# Reading a CheW binder, one candidate at a time

The target is the chemotaxis protein CheW from Pseudomonadota.

Target sequence: MSASAVMSGTFEPPLQVEEPLQYLTFLAAQEMYAVNTLSVREIIEYNQVTSVPMMPAFLRGVINLRGSVVPVVDLKARFGQGTTVLGSRTCIVILEAAKEGESQVLGVVVDSVSEVIEILDADIKPAPAFGNHIRTDFIRGMTKVRGDFVTLLQIEHVLCVDEMAGLMKV

Starting minibinder: QRRRWRRRQRRLRRRLKREAKRLIRKYRGNPRLARIFREFLEEADEAPDEKIEDLVAAFRFVLFLAERQ

Computation, not laboratory measurement, supplies every structure and every binding outcome in this document.

## 1. Arg32Asn and Asp54Asn

The starting design is the first template, the best design so far, on which each candidate is built. On its helix 2, the side chain of Arg32 hydrogen-bonds to the backbone of the target's Met54 and Leu167 and rests on Met54. On helix 3, Asp54 sits against the target's Thr50. What is the predicted effect of Arg32Asn plus Asp54Asn on binding to CheW?

Result: Negative. The template stays. Asn32 still touches Met54 but makes neither hydrogen bond, perhaps because it is shorter than arginine. Asn54 keeps its contact with Thr50.

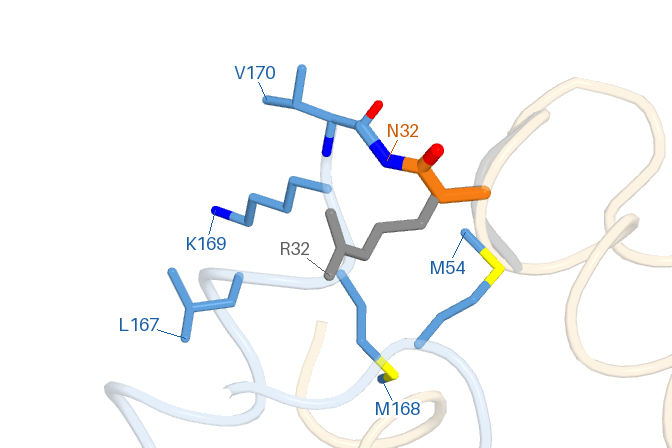
Close-up of Arg32Asn near the target's Met54, Leu167 and Met168, with the old side chain gray, the new one orange and target residues blue. Throughout, dashed lines are the polar contacts of just the one model drawn; the text counts only contacts that most of the models share.

## 2. Glu39Asp and Arg60Gln

Binder residue Glu39, on helix 2, lies against the target's Pro53. Arg60, on helix 3, lies against the target's Val69. Describe the predicted binding consequence of the Glu39Asp and Arg60Gln variant.

Result: Decline. The template is kept. Asp39 only grazes Pro53, plausibly because its side chain is shorter, while Gln60 still covers Val69. The pair is tested together, so neither mutation can be blamed alone.

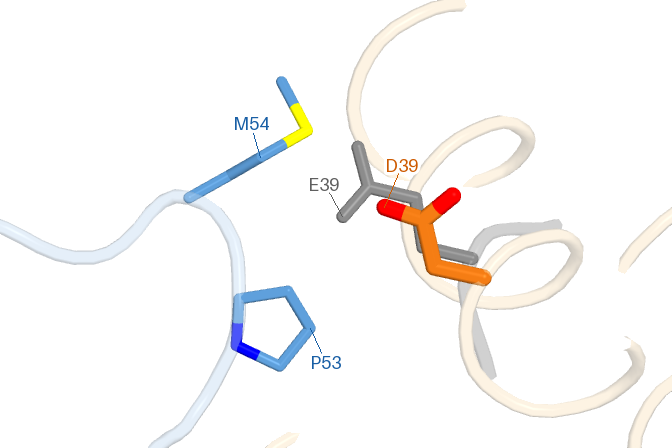
Close-up of Glu39Asp beside the target's Pro53 and Met54.

## 3. Ile36Phe and Phe64Tyr

Ile36 on helix 2 packs against the target's Met54, and Phe64 on helix 3 against its Val161. Would you expect Ile36Phe with Phe64Tyr to loosen this binder's predicted hold on the target?

Result: Yes, it loosens in the prediction, and the template is unchanged. Yet the new residues touch more: Phe36 reaches the target's Pro53, Met54, Met55 and Met168, and Tyr64 adds a hydrogen bond to Glu102. Elsewhere, Arg32 loses its hydrogen bond to the Met54 backbone and Phe61 leaves Leu59. The larger ring at position 36 may disturb its neighbors.

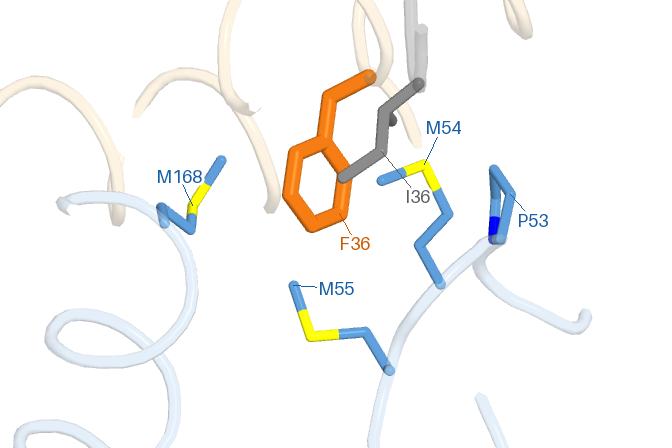
Close-up of Ile36Phe among the target's Pro53, Met54, Met55 and Met168.

## 4. Phe40Ser and Asp54Glu

Phe40, on helix 2, covers the target's Pro53, and Asp54 again meets Thr50. Does the Phe40Ser and Asp54Glu variant weaken or strengthen the predicted association of the binder with the target?

Result: Weakens it, so the template stands. Ser40 has no lasting contact with the target, whereas Glu54 still meets Thr50. A small polar serine probably cannot replace the greasy surface of phenylalanine.

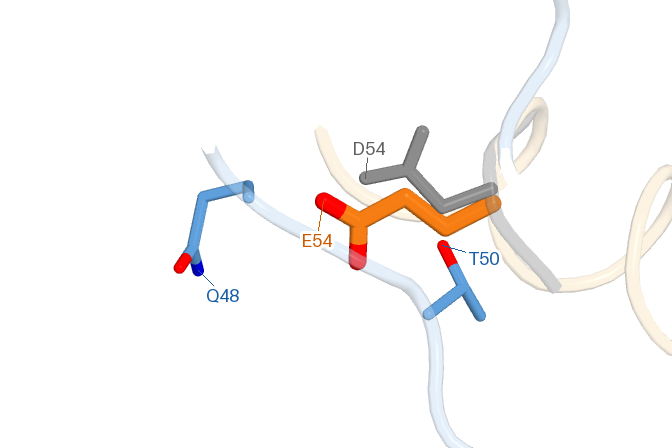
Close-up of Asp54Glu near the target's Gln48 and Thr50.

## 5. Leu65Glu and Arg68Trp

Leu65, on helix 3, nestles among the target's Met55, Met164, Ala165 and Met168. Nearby, Arg68 forms salt bridges with the target's Glu102 and Asp162 and packs on Val161. How does Leu65Glu with Arg68Trp change the predicted affinity for the target?

Result: Probably lowers it, by a large margin. The template remains. The model cannot place this variant reliably, so there are no new contacts to read. One likely problem is glutamate's negative charge in a largely hydrophobic setting.

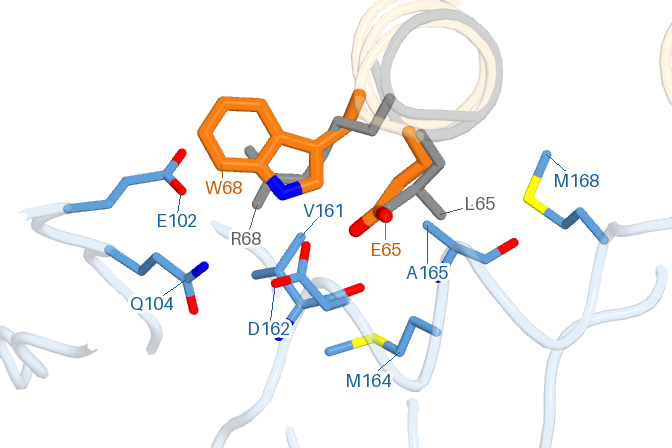
Close-up of Arg68Trp and Leu65Glu, with the variant laid onto the earlier design's pose, near the target's Glu102, Asp162, Met164 and Met168.

## 6. Arg35Ala and Arg68Lys

Arg35, on helix 2, leans on the target's Met54, while Arg68 holds its salt bridges to Glu102 and Asp162. Would the binder be predicted to bind better or worse after Arg35Ala and Arg68Lys?

Result: Neither; it should be similar, and the template is retained. Ala35 still touches Met54. Lys68 keeps both salt bridges and the Val161 contact and adds Ala165, as might be expected when the positive charge is preserved.

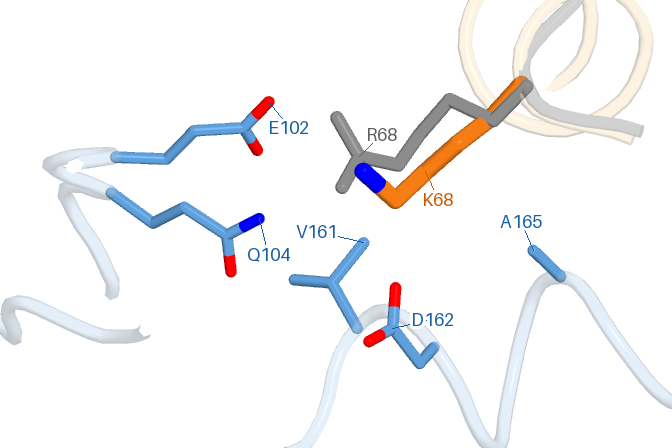
Close-up of Arg68Lys near the target's Glu102, Val161, Asp162 and Ala165.

## 7. Leu33Asp and Leu65Gln

Leu33, on helix 2, packs on the target's Met168, a residue that Leu65 also touches from helix 3. What is the predicted effect of Leu33Asp plus Leu65Gln on binding?

Result: Negative, and strongly so. The template does not change. The modelled complex is too uncertain to show what the new residues touch. Both mutations put polar groups where leucines met mostly hydrophobic side chains, which may be the cause.

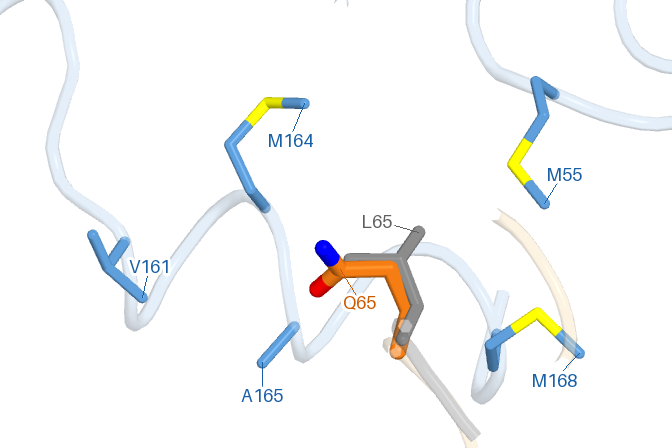
Close-up of Leu65Gln near the target's Met55, Met164, Ala165 and Met168.

## 8. Ile36Arg and Ala58Val

Ile36 packs on the target's Met54. Ala58, on helix 3, makes only light contact with the target's Thr50, Ser51, Val52 and Val62. Describe the predicted binding consequence of the Ile36Arg and Ala58Val variant.

Result: Decline, and a steep one. The template holds. With no dependable placement, the contacts cannot say which mutation matters more. Added bulk at position 58 is one possible reason.

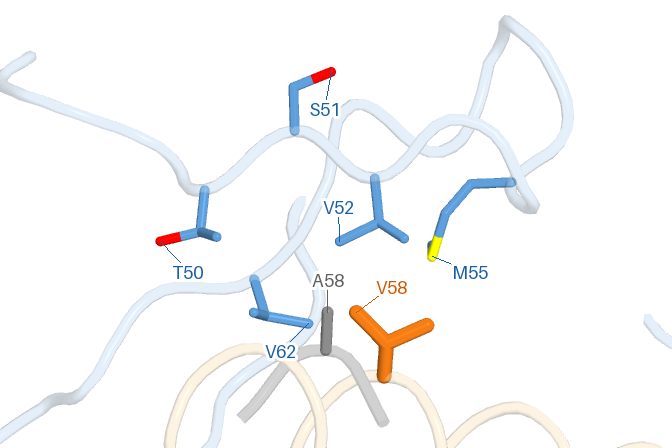
Close-up of Ala58Val near the target's Thr50, Ser51, Val52 and Val62.

## 9. Phe61Met and Ala66Ile

Phe61, on helix 3, packs on the target's Leu59, Val62 and Pro71. Ala66, on the same helix, lightly touches Met168. Would you expect Phe61Met with Ala66Ile to loosen the binder's predicted hold on CheW?

Result: Yes, it loosens greatly, and the template stays in place. The prediction offers no trustworthy arrangement to inspect. Losing the aromatic ring at position 61 may contribute, but the isoleucine arrives at the same time.

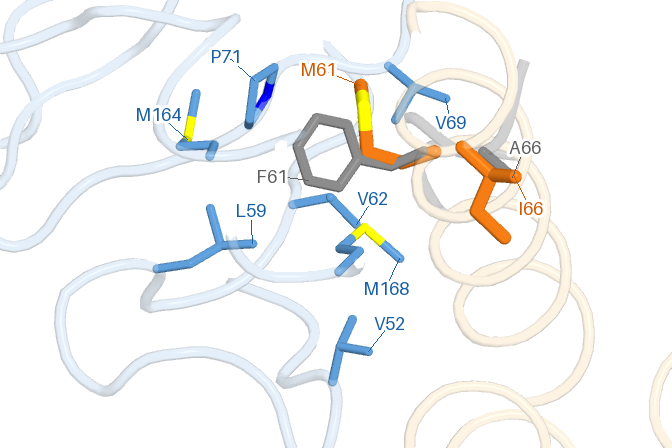
Close-up of Phe61Met and Ala66Ile near the target's Leu59, Val62, Pro71 and Met168.

## 10. Arg35Tyr and Arg68Lys

Arg35 again starts against the target's Met54, and Arg68 in its salt bridges with Glu102 and Asp162. Does the Arg35Tyr and Arg68Lys variant weaken or strengthen the predicted association?

Result: It does neither to any clear degree, and the template is kept. Tyr35 stays on Met54, and Lys68 retains both salt bridges. Elsewhere, Ala57 gains the target's Asn64, while Phe40 loses Pro53 and Leu65 loses Met168. These gains and losses may roughly cancel.

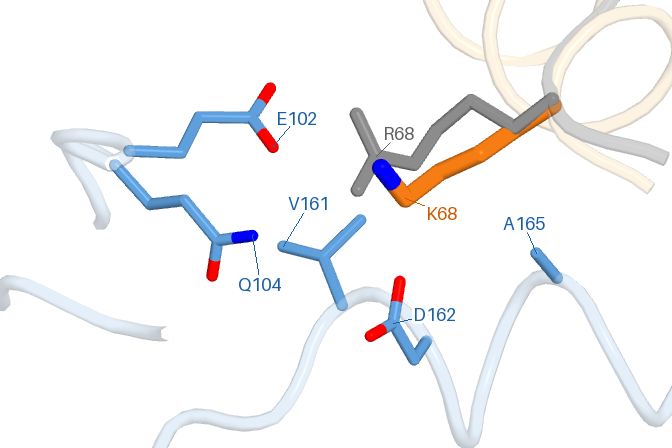
Close-up of Arg68Lys, here paired with Arg35Tyr, near the target's Glu102, Asp162 and Ala165.

## 11. Asp54Glu and Gln69Glu

Asp54 meets the target's Thr50. Gln69, in the loop after helix 3, packs on the target's Met168 and Lys169. How does Asp54Glu with Gln69Glu change the predicted affinity for the target?

Result: Probably lowers it, so the template continues. Glu54 keeps Thr50, but Glu69 loses Met168 and scarcely meets Lys169, despite their opposite charges. A charged side chain may suit the methionine less well.

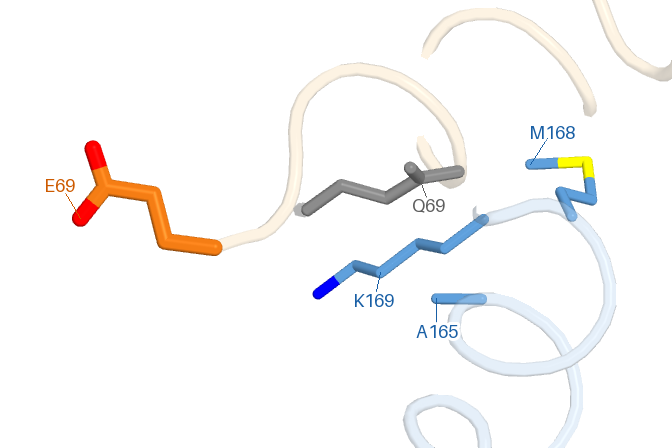
Close-up of Gln69Glu near the target's Ala165, Met168 and Lys169.

## 12. Phe40Val and Leu65Tyr

Phe40 covers the target's Pro53, and Leu65 sits among Met55, Met164, Ala165 and Met168. Would the binder be predicted to bind better or worse after Phe40Val and Leu65Tyr?

Result: Worse, apparently by a lot. The template survives. The model settles on no reliable pose. Tyrosine may be too large for the space leucine fills, though the loss of the ring at position 40 could also matter.

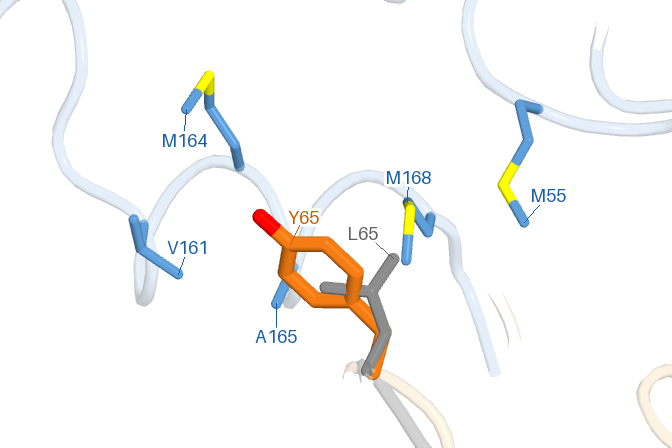
Close-up of Leu65Tyr near the target's Met55, Met164, Ala165 and Met168.

## 13. Arg32Tyr and Gln69Ile

Arg32 hydrogen-bonds to the backbone of the target's Met54 and Leu167, and Gln69 packs on Met168 and Lys169. What is the predicted effect of Arg32Tyr plus Gln69Ile on binding?

Result: Positive. Both mutations enter the template. Tyr32 keeps the hydrogen bond to the Met54 backbone, gives up the one to Leu167 and adds packing on Met168. Ile69 holds the same two neighbors as glutamine did. Less polar side chains probably suit the methionines here.

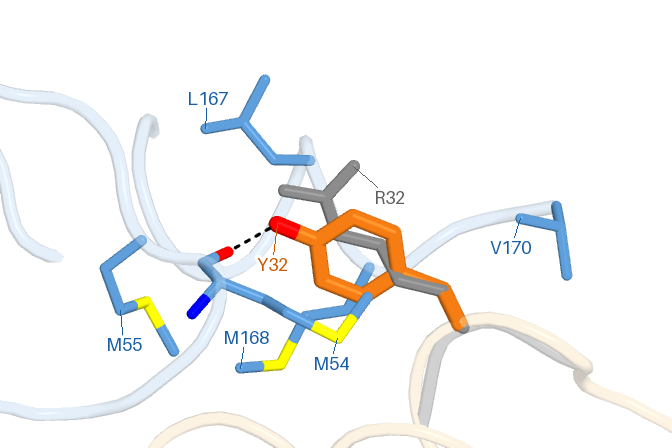
Close-up of Arg32Tyr near the target's Met54, Leu167, Met168 and Val170.

## 14. Glu39Lys and Phe61Tyr

Glu39 rests on the target's Pro53. In the updated template, Phe61 packs on the target's Leu59, Val62, Pro71 and Met164. Describe the predicted binding consequence of the Glu39Lys and Phe61Tyr variant.

Result: Improvement. Both mutations carry forward. Lys39 touches Met54 as well as Pro53, perhaps thanks to its longer side chain. Tyr61 keeps its other contacts but loses Met164. These modest shifts do not fully explain the gain.

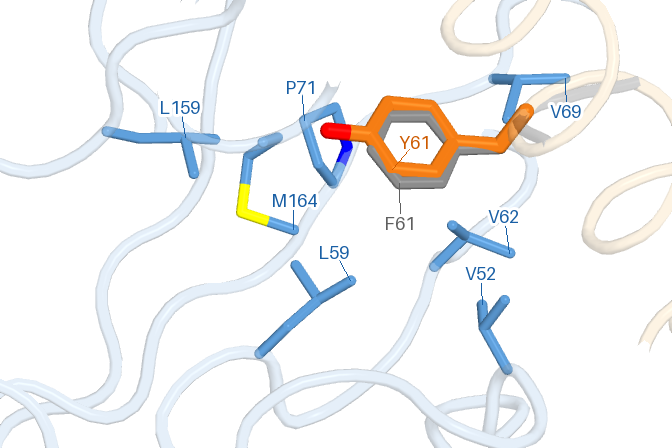
Close-up of Phe61Tyr near the target's Leu59, Val62, Pro71 and Met164.

## 15. Arg35Phe and Glu43Asp

Arg35 leans on the target's Met54, while Glu43, also on helix 2, has no steady contact with the target. Would you expect Arg35Phe with Glu43Asp to loosen the binder's predicted hold?

Result: Yes, it loosens severely, and the template is unaltered. Phe35 moves to the target's Ala165 and Met168, and Asp43 just brushes Pro53 and Met54. Arg68 loses its salt bridge with Glu102 and its packing on Val161. The contacts do not reveal why phenylalanine fares so badly where tyrosine was tolerated.

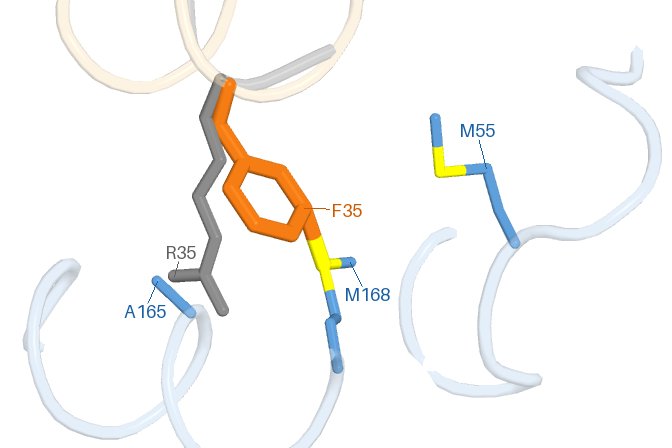
Close-up of Arg35Phe, with the old binder laid onto the new pose, near the target's Met55, Ala165 and Met168.

## 16. Asn30Phe and Ala57Leu

Asn30, in the loop before helix 2, uses its side chain to hydrogen-bond to the backbone of the target's Met168. Ala57, on helix 3, packs on Val69. Does the Asn30Phe and Ala57Leu variant weaken or strengthen the predicted association with CheW?

Result: Strengthens it. Both mutations join the template. Leu57 covers the target's Val62, Ile63, Asn64 and Val69, a likely benefit of its larger hydrophobic side chain. Phe30 trades the hydrogen bond for packing on Lys169. Tyr32 also gains a backbone-to-backbone hydrogen bond with the target's Val170, although Arg68 loses its salt bridge with Glu102.

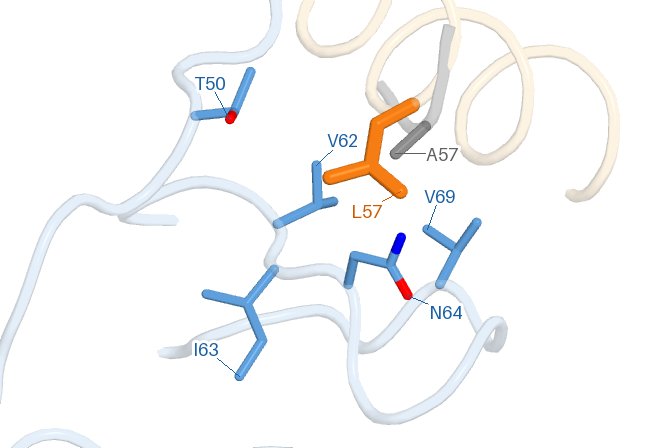
Close-up of Ala57Leu near the target's Val62, Ile63, Asn64 and Val69.

## 17. Tyr32Ser and Leu65Phe

Tyr32 packs on the target's Met54, Met168 and Val170, with a side-chain hydrogen bond to the Met54 backbone and a backbone one to Val170. Leu65 packs on Met55 and Met164. How does Tyr32Ser with Leu65Phe change the predicted affinity?

Result: Probably lowers it, and sharply. The template stays as it is. Ser32 keeps only its Val170 contacts, as its small size might suggest. Phe65 gains Val161, Ala165 and Met168 but loses Met55, so a longer contact list does not rescue the pair.

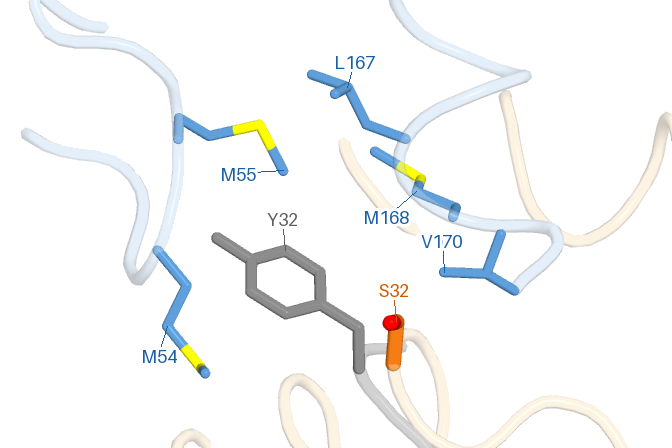
Close-up of Tyr32Ser near the target's Met54, Met168 and Val170.

## 18. Ala58His and Phe64Ile

Ala58 packs on the target's Val52, and Phe64 on its Val161. Would the binder be predicted to bind better or worse after Ala58His and Phe64Ile?

Result: Worse, apparently by a wide margin, and the template is final. No pose is secure enough to interpret. Histidine's extra size at position 58 is a plausible cause, but the loss of the ring at position 64 is not ruled out.

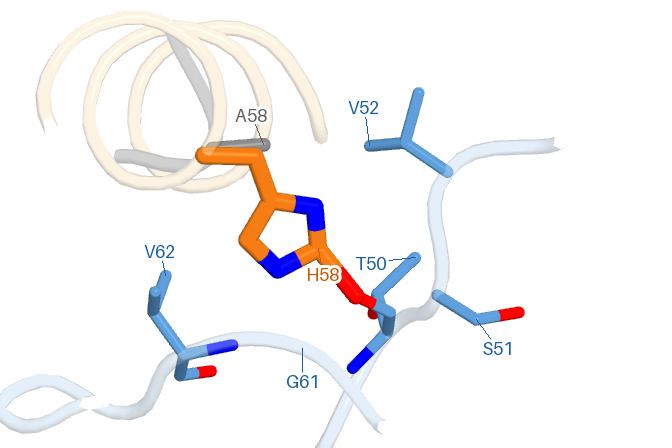
Close-up of Ala58His near the target's Thr50, Ser51, Val52 and Val62.

## The best design

The overall best is the template formed by candidate 16, predicted to bind far better than the start. It carries Asn30Phe, Arg32Tyr, Glu39Lys, Ala57Leu, Phe61Tyr and Gln69Ile.

Final sequence: QRRRWRRRQRRLRRRLKREAKRLIRKYRGFPYLARIFRKFLEEADEAPDEKIEDLVLAFRYVLFLAERI

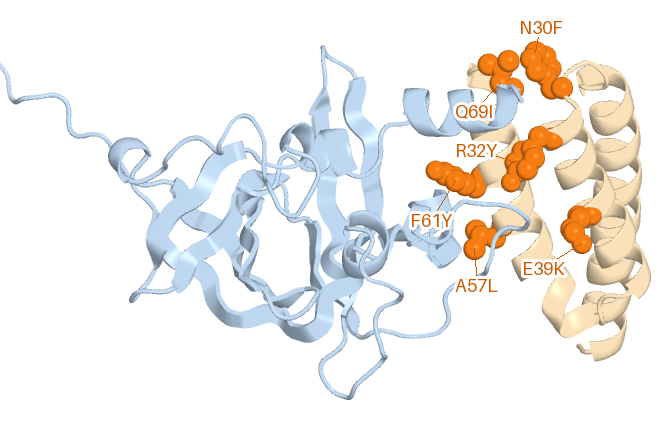
The whole final complex, with the target pale blue, the binder pale orange and the side chains that differ from the start shown as orange spheres.

## What this target wants from a binder

The predictions favor a mainly hydrophobic face on helices 2 and 3. Because mutations came in pairs, each lesson about a position is tentative.

Leucine looks best at position 65, facing the target's Met55 and Met164: glutamate, glutamine, tyrosine and phenylalanine all appear in much weaker candidates. Keep Leu33 and Ile36 near Met168 and Met54, avoiding charge at either. Position 61 favors an aromatic ring against Leu59, Val62 and Pro71, and Phe40 and Phe64 are also best kept. Leucine at 57 suits the patch around Val62 and Val69, but its neighbor Ala58 should stay small, and Ala66 is safest unchanged.

At position 32, tyrosine combines packing with a hydrogen bond to the Met54 backbone; asparagine and serine do less. Position 39 favors a longer side chain than aspartate, with lysine in the best design. Isoleucine at 69 appears preferable to glutamate.

Position 68 tolerates arginine or lysine near Glu102 and Asp162, though the final model shows Arg68 only packing on Val161. Position 35 accepts alanine or tyrosine, but phenylalanine is a risk. Above all, more contacts do not guarantee a better prediction.